The target was the SCP2 domain-containing protein from Anaeromyxobacter, possibly one domain of the full protein.

Target sequence: MSTASYEALKKFFETSAAARKATRPLHDAAEVALQLDGGPAHFKVEGGKAQVHEGPAVNPDFTLHLPDGAVKRITSLPSDDVGEFGVEFFKLVLEKDPALKARVKIDAPTGQLLSHGYLSVLAQGGMKVTWWLLKNGVKNPKAAIDRLRHG

Starting design, an 84-residue minibinder: NVLPAIYYYLTGVIDDPELRNALTKAVEEEVFGGMSKKTKKRVLKVMEKIGIKKIYKKVSSLLPKKQRKEFKKQFKQFLKILKN

A model of the two together, with the target as the first chain:
Amino acid sequence: MSTASYEALKKFFETSAAARKATRPLHDAAEVALQLDGGPAHFKVEGGKAQVHEGPAVNPDFTLHLPDGAVKRITSLPSDDVGEFGVEFFKLVLEKDPALKARVKIDAPTGQLLSHGYLSVLAQGGMKVTWWLLKNGVKNPKAAIDRLRHG
Amino acid sequence: NVLPAIYYYLTGVIDDPELRNALTKAVEEEVFGGMSKKTKKRVLKVMEKIGIKKIYKKVSSLLPKKQRKEFKKQFKQFLKILKN
Repeated sequence: MSTASYEALKKFFETSAAARKATRPLHDAAEVALQLDGGPAHFKVEGGKAQVHEGPAVNPDFTLHLPDGAVKRITSLPSDDVGEFGVEFFKLVLEKDPALKARVKIDAPTGQLLSHGYLSVLAQGGMKVTWWLLKNGVKNPKAAIDRLRHG
Repeated sequence: NVLPAIYYYLTGVIDDPELRNALTKAVEEEVFGGMSKKTKKRVLKVMEKIGIKKIYKKVSSLLPKKQRKEFKKQFKQFLKILKN
């Protein structure tokens, strides 16, 4: 059953220029579980394009928990710049207010994450995301992945 | 700019603190006006100590096939930047 957050995320991933650019490197087997306040959804790649559907993921690379507040912050950002969306997302990961906090849990082995193209997606954030992460203490990508696997 | 991609691919695949620190300094300087000659030399020296071919082969083997061609271009361009 659709909710406002589900519909906003679907529209964002399927039509936003920034989202389309950021997700272009993803492998056709890439899949992400989306745990929304209104229930499970999932992201996958179909025909080389990002798609969002209702229901649980089958074989997720990682799980993304997004409360309605986080969805609103992402989908309402007036930007076409992948870097600005990347910074906003990582701000939500570090957020302390549970109504706004995005949480990431890595489900797949690291080799699968690499082969599905997620480092290329991160690189699309450019210098803005890279500098933001360094300023905020995320200086070791391998250690960050290990932490998110156990979270 | 090739530096973000190089940073993530190299530090995400190669677990070497000296390389991570050198590339972090390179990112910092790029944000504030561009890599200094000193930082270019340091990054190159650290990469040579690990083995430039070894770095390239390890990273390339873990990337999706469709991204290996782009990585090759980015890696080659990065080496040119470091040497000049």

All structures and outcomes described here, good or bad, were computed by a model; none was measured in an experiment.

The first mutant carried two mutations, E30N in the binder's helix 2 and P64S in the loop before helix 5. Together they were expected to enhance affinity over the starting design. N30 kept the contact that E30 had made with the target's M127. At 64, proline had rested against the target's S115, while the smaller serine made only marginal contact with H27 and S115. Nearby, the binder's Q67 gained a hydrogen bond to the backbone of the target's L114 and a contact with S115. Two other hydrogen bonds disappeared, from Y8 to the backbone of T130 and from K66 to the backbone of L26. The new bond from Q67 may have helped, but the pair was not separated. Both mutations were carried forward, making this mutant the incumbent.

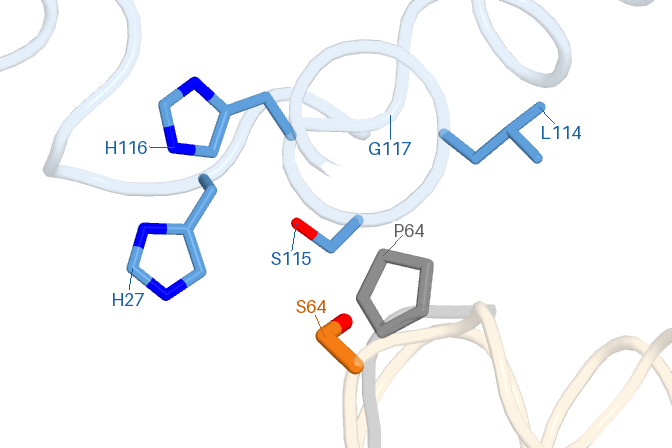
Close-up of P64S, with the old side chain in gray, the new one in orange and the target's H27, L114, S115, H116 and G117 in blue. Here and below, any dashes link polar atoms that lie close in one sampled model; a bond that most other predictions lack is treated as absent in the text.

The second mutant combined P4E in helix 1 with Q67M in helix 5. Predicted affinity was far lower, and the incumbent stayed. In the incumbent, P4 lay against the target's G126 and M127, and Q67 bonded to the backbone of L114 while touching S115. The model could not place this mutant reliably on the target, so it offered no new contacts to compare. P4E put a negative charge beside a largely nonpolar patch, and Q67M removed a polar side chain that had been hydrogen bonding. Either change could plausibly have hurt.

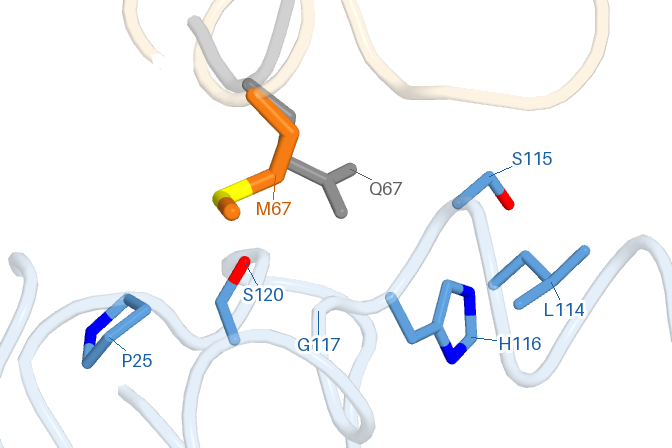
Close-up of Q67M, laid onto the earlier design's pose, with the target's P25, L114, S115, H116, G117 and S120.

Next came a triple mutant: Y8I in helix 1, with R20T and V31A in helix 2. It was expected to reduce affinity severely, and none of the three was kept. Y8 had been a central contact, touching the target's L119, L122, A123 and T130 and hydrogen bonding to T130. R20 had sat against N140, and V31 against W131. Again the model gave no dependable placement. Isoleucine is greasy enough for the leucines but cannot make a side-chain hydrogen bond, which may have been part of the problem. Three simultaneous mutations left the blame unassigned.

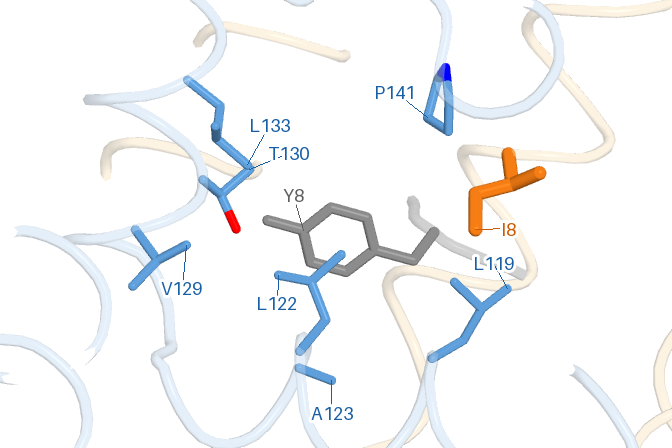
Close-up of Y8I, laid onto the earlier design's pose, with the target's L119, L122, A123, V129, T130, L133 and P141.

P4E returned in the following mutant, this time beside R20K. Predicted affinity was again far lower, and the incumbent stood. The positions involved were P4, against the target's G126 and M127, and R20, against N140. With no trustworthy pose, the fate of either contact was unknown. R20K preserved the positive charge, whereas P4E introduced a negative one. P4E was also the mutation shared with the earlier failed pair, which made it the likelier culprit, though not a proven one.

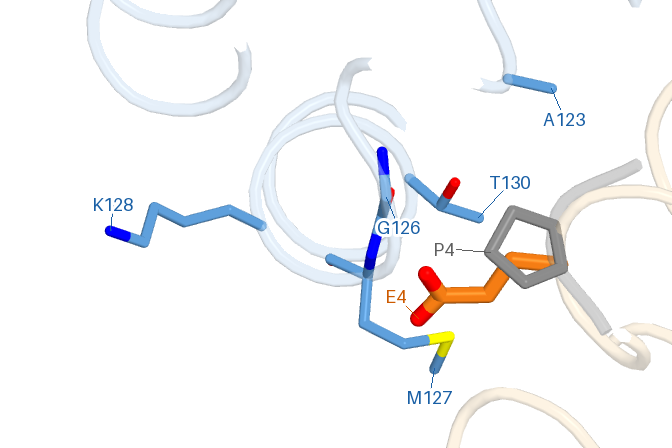
Close-up of P4E, laid onto the earlier design's pose, with the target's A123, G126, M127, K128 and T130.

Another triple mutant joined L3A and Y7N in helix 1 to R20Q in helix 2. It too was expected to reduce affinity by a large margin, and was dropped. L3 had touched the target's M127, Y7 had touched T130, and R20 had touched N140. The model found no reliable arrangement for the replacements. L3A and Y7N both cut away nonpolar surface, a reasonable suspicion for the loss, but nothing here separated them from R20Q.

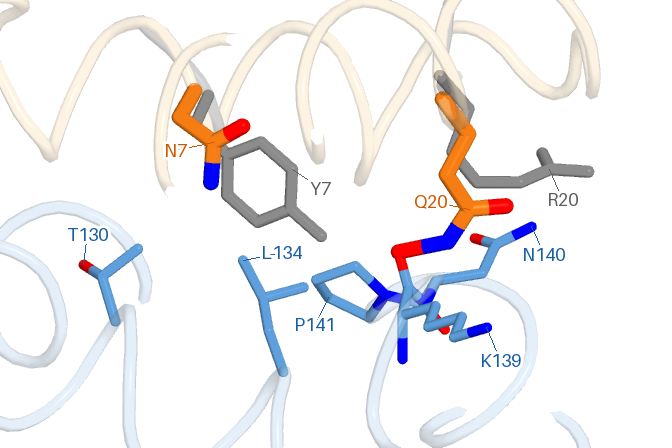
Close-up of Y7N and R20Q, with the target's T130, L134, K139, N140 and P141.

L62K, at helix 4, was then paired with Q67M. Predicted affinity was lower, a plain loss rather than a collapse, so the incumbent remained. This time the binder kept a readable pose. K62 still touched the target's L114, but the hydrogen bond between the backbones of residue 62 and the target's S115 was gone. M67 spread over S115, H116 and G117 in place of the glutamine's hydrogen bond to the backbone of L114. The binder's D15 also lost its contact with K142. Methionine's extra contact may not have made up for the lost hydrogen bonds, although L62K may have contributed too.

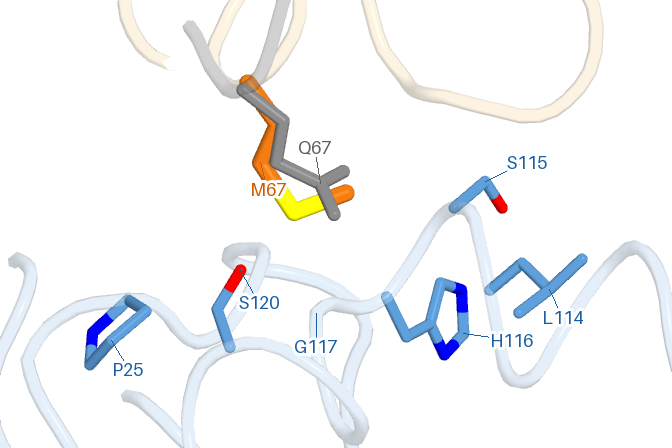
Close-up of Q67M, with the target's P25, L114, S115, H116, G117 and S120.

The next mutant held G12A in helix 1, N30E in helix 2 and K49R in helix 3; N30E put back the starting design's glutamate. Predicted affinity was higher, and all three mutations passed into a new incumbent. G12 had only grazed the target's P141 and K142. A12, with its small added methyl group, made light contact with T110, L119, P141, K142 and I145. Residue 30 stayed against M127 as glutamate, just as it had as asparagine, and residue 49 had no steady contact with the target either way. The wider reach of A12 is a plausible reason for the gain, but not an isolated one.

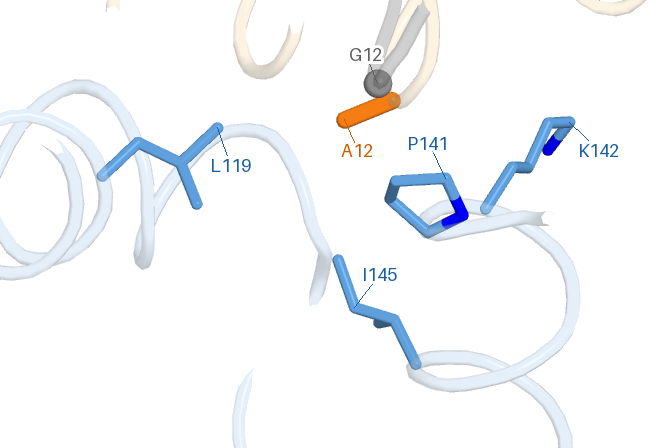
Close-up of G12A, with the target's L119, P141, K142 and I145.

Y8L in helix 1, T24V in helix 2 and Q67D in helix 5 were tested together. This mutant was expected to reduce affinity strongly, and the incumbent was unchanged. L8 held on to the target's L122 and A123 but lost both the contact and the hydrogen bond with T130. V24 stayed against L134. D67 hydrogen bonded to S120, giving up the backbone of L114 and the contact with S115. New contacts from the binder's Y7 to L134 and to the backbone of K139, and a hydrogen bond from Y9 to the backbone of S120, did not rescue it. Losing the tyrosine's polar group at 8 is a credible cause, and matches the earlier failure with isoleucine there, but Q67D may share the blame.

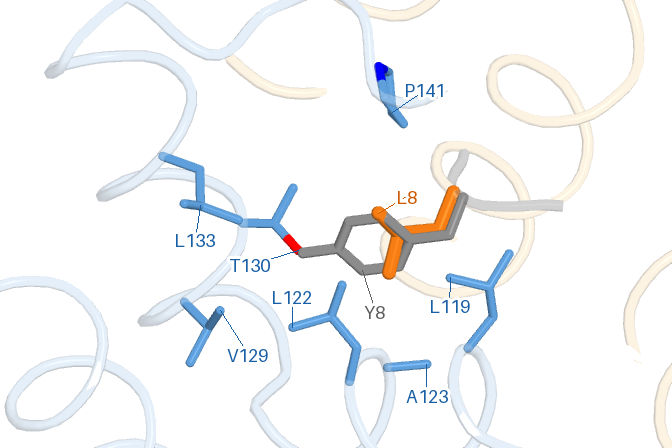
Close-up of Y8L, with the target's L119, L122, A123, V129, T130, L133 and P141.

Two helix 2 mutations followed, R20K and V27T. Predicted affinity was far lower, and neither was kept. K20 still lay against the target's N140, so that contact survived. V27 had touched M127, T130 and L134, and T27 retained only L134. Y7 gained L134 and a hydrogen bond to the backbone of K139 but left P141. The more polar threonine probably suited this mostly nonpolar surface less well than valine.

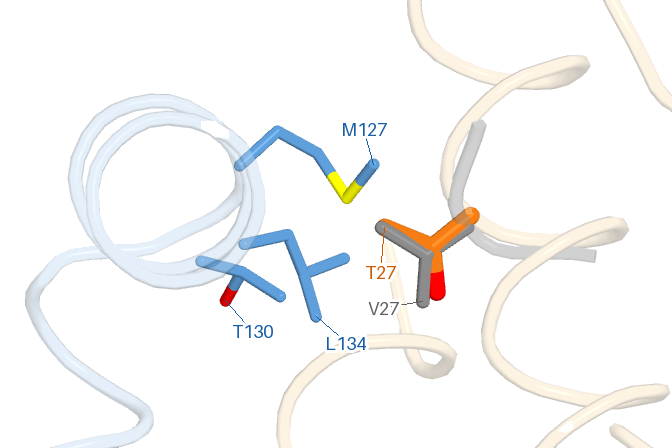
Close-up of V27T, with the target's M127, T130 and L134.

Near the binder's start, N1M was combined with P4S. The pair was expected to reduce affinity, and the incumbent held. M1 exchanged a slight touch on the target's M127 for slight touches on A123 and Q124. S4 gained hydrogen bonds to the backbone of G126 and to T130, yet lost P4's contacts with A123 and M127. Y8 picked up L119. More hydrogen bonds did not mean a better prediction here, perhaps because the nonpolar contact they replaced was worth more.

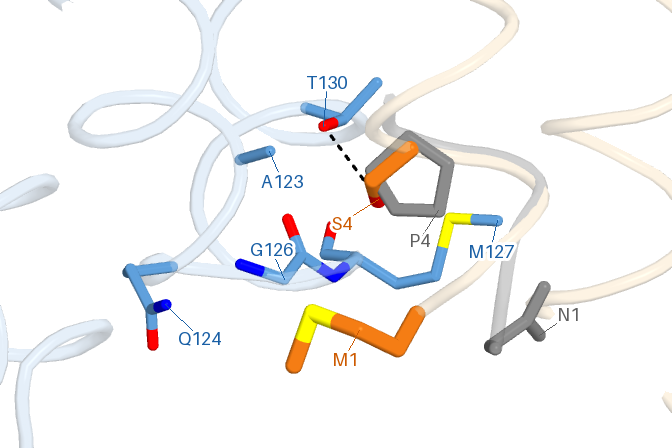
Close-up of P4S and N1M, with the target's A123, Q124, G126, M127 and T130.

Y9I in helix 1 and V27L in helix 2 came next. Predicted affinity was lower, and the incumbent was retained. I9 kept the target's L114 but lost L119 and the hydrogen bond to S120. L27 touched the same three residues as V27: M127, T130 and L134. Elsewhere, Y7 gained a hydrogen bond to the backbone of K139, and L3 lost M127. The contacts did not settle which mutation was responsible.

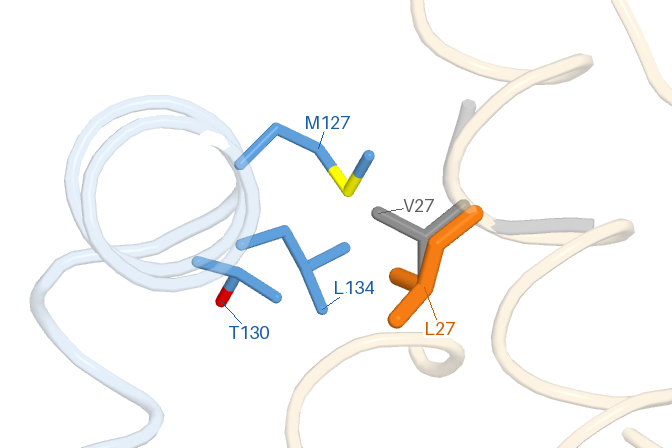
Close-up of V27L, with the target's M127, T130 and L134.

The next mutant changed two acidic residues, with D15E in a loop and E28D in helix 2. It was expected to reduce affinity, so both were discarded. E15 kept its contact with the target's K142 and added a salt bridge, opposite charges meeting as one would hope. D28, one carbon shorter than glutamate, was left with only a trace of contact with W131. Y7 again gained the backbone of K139. The weakened contact at W131 may have outweighed the new salt bridge.

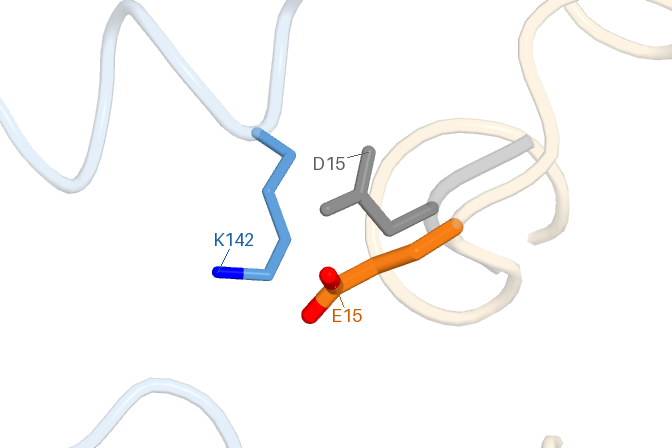
Close-up of D15E, with the target's K142.

T24V and V31A, both in helix 2, were then tried as a pair. Predicted affinity was higher, and both mutations entered a new incumbent. V24 kept the contact with the target's L134, and A31 kept the one with W131. Y7 gained L134 and a hydrogen bond to the backbone of K139, while L3 lost M127. Valine is a more natural partner than threonine for a leucine, which may explain part of the gain. Each mutation had appeared earlier in a mutant that did far worse, a reminder that company matters.

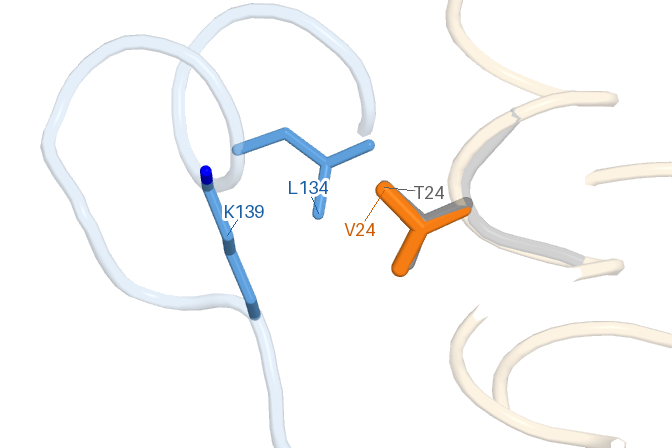
Close-up of T24V, with the target's L134 and K139.

Helix 1 was the site of L3Q and Y9W. Predicted affinity was far lower, and the incumbent stayed. Q3 grazed the target's M127 much as L3 had. W9 kept L119 but lost L114 and the hydrogen bond to S120. Other contacts shifted: Y7 left P141, A31 moved from W131 to M127, and the backbone hydrogen bond between L62 and S115 broke, while P4 gained A123 and V27 gained W131. The bulk of tryptophan may have disturbed the fit, though L3Q was present too.

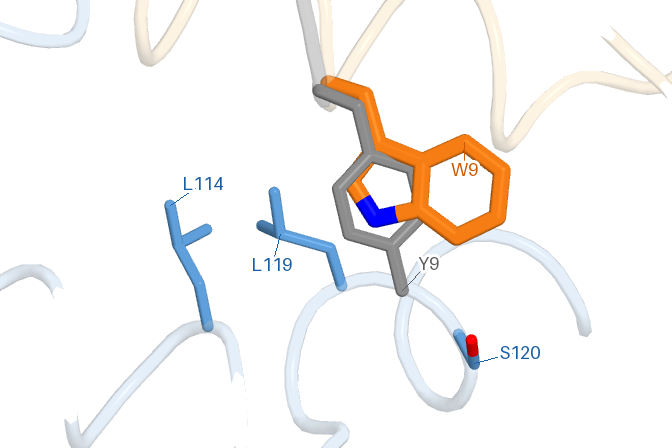
Close-up of Y9W, with the target's L114, L119 and S120.

Y9N was then paired with R20T. Predicted affinity was essentially unchanged, and the incumbent was kept. N9 only skimmed the target's L114 and L119 and lost the hydrogen bond to S120, while T20 stayed against N140. V13 gained L114, V24 gained K139, and Y7 lost L134. So large a loss of contact at 9 might have been expected to cost more; the gains elsewhere may have compensated, but the contacts cannot prove it.

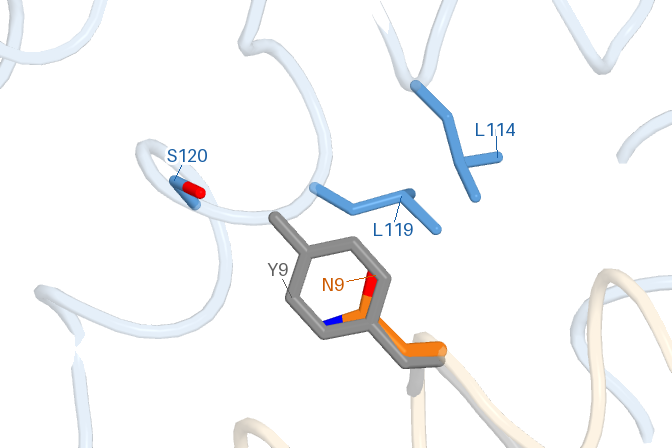
Close-up of Y9N, with the target's L114, L119 and S120.

F32E in helix 2 and L62H in helix 4 formed the next pair. The prediction showed no meaningful change in affinity, and neither mutation was adopted. E32 nearly lost the target's W131, which F32 had covered. H62 kept both the contact with L114 and the backbone hydrogen bond with S115. V24 gained K139, while Y7 lost L134 and L63 lost L114. The preserved contacts at 62 may help explain why this pair held level.

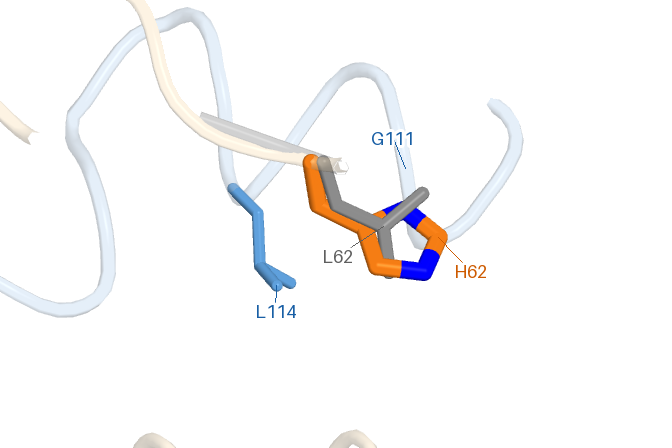
Close-up of L62H, with the target's G111 and L114.

With that, the best design was the incumbent formed by T24V and V31A, which also carried P64S, G12A and K49R. Its predicted affinity was far higher than that of the starting design, and its modelled interface was well defined.

Final design: NVLPAIYYYLTAVIDDPELRNALVKAVEEEAFGGMSKKTKKRVLKVMERIGIKKIYKKVSSLLSKKQRKEFKKQFKQFLKILKN

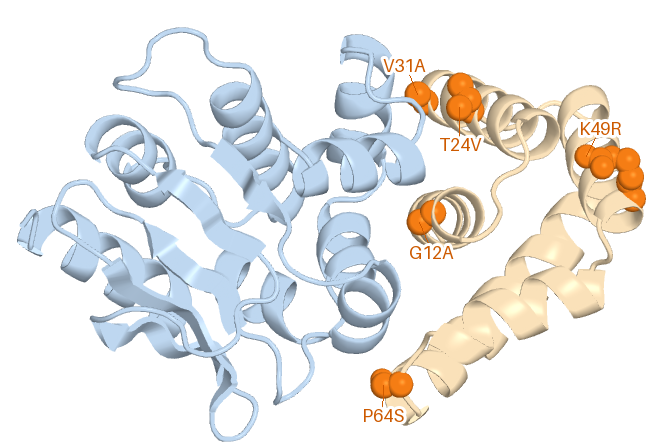
The whole final complex, with the target in pale blue, the binder in pale orange and the side chains that differ from the start as orange spheres.

The predictions favored a binder that lays helices 1 and 2 over the target's largely nonpolar surface from L119 to L134 and places polar groups at a few points. Y8 stood out: it seemed to need an aromatic ring with a hydroxyl, reaching L119, L122, A123 and T130, and both mutants with an aliphatic residue there fell far behind, though other mutations came with them. Y7 worked beside it on T130, L134, P141 and the backbone of K139; its only replacement, asparagine, came in a failed triple mutant. Position 4 favored compact, nonpolar proline against G126 and M127. Glutamate there accompanied two severe losses, and serine a milder one.

In helix 2, valine suited 27, where threonine lost contacts, and valine at 24 and alanine at 31 were accepted together against L134 and W131. Glutamate at 28 looked preferable to the shorter aspartate. At the other end of the interface, position 67 favored glutamine, a neutral polar side chain able to bond to the backbone of L114; every mutant with methionine or aspartate there was predicted to be worse, though always alongside other mutations. Position 62 tolerated histidine better than lysine, again in different company.

Some positions looked more forgiving. Threonine at 20 and asparagine at 9 together cost almost nothing, yet isoleucine or tryptophan at 9 appeared in worse mutants, so tyrosine remained the safer choice. The predictions advised against placing negative charge near G126 and M127, trimming the nonpolar contacts of helices 1 and 2, or trading them for extra hydrogen bonds on the assumption that more bonds mean higher predicted affinity.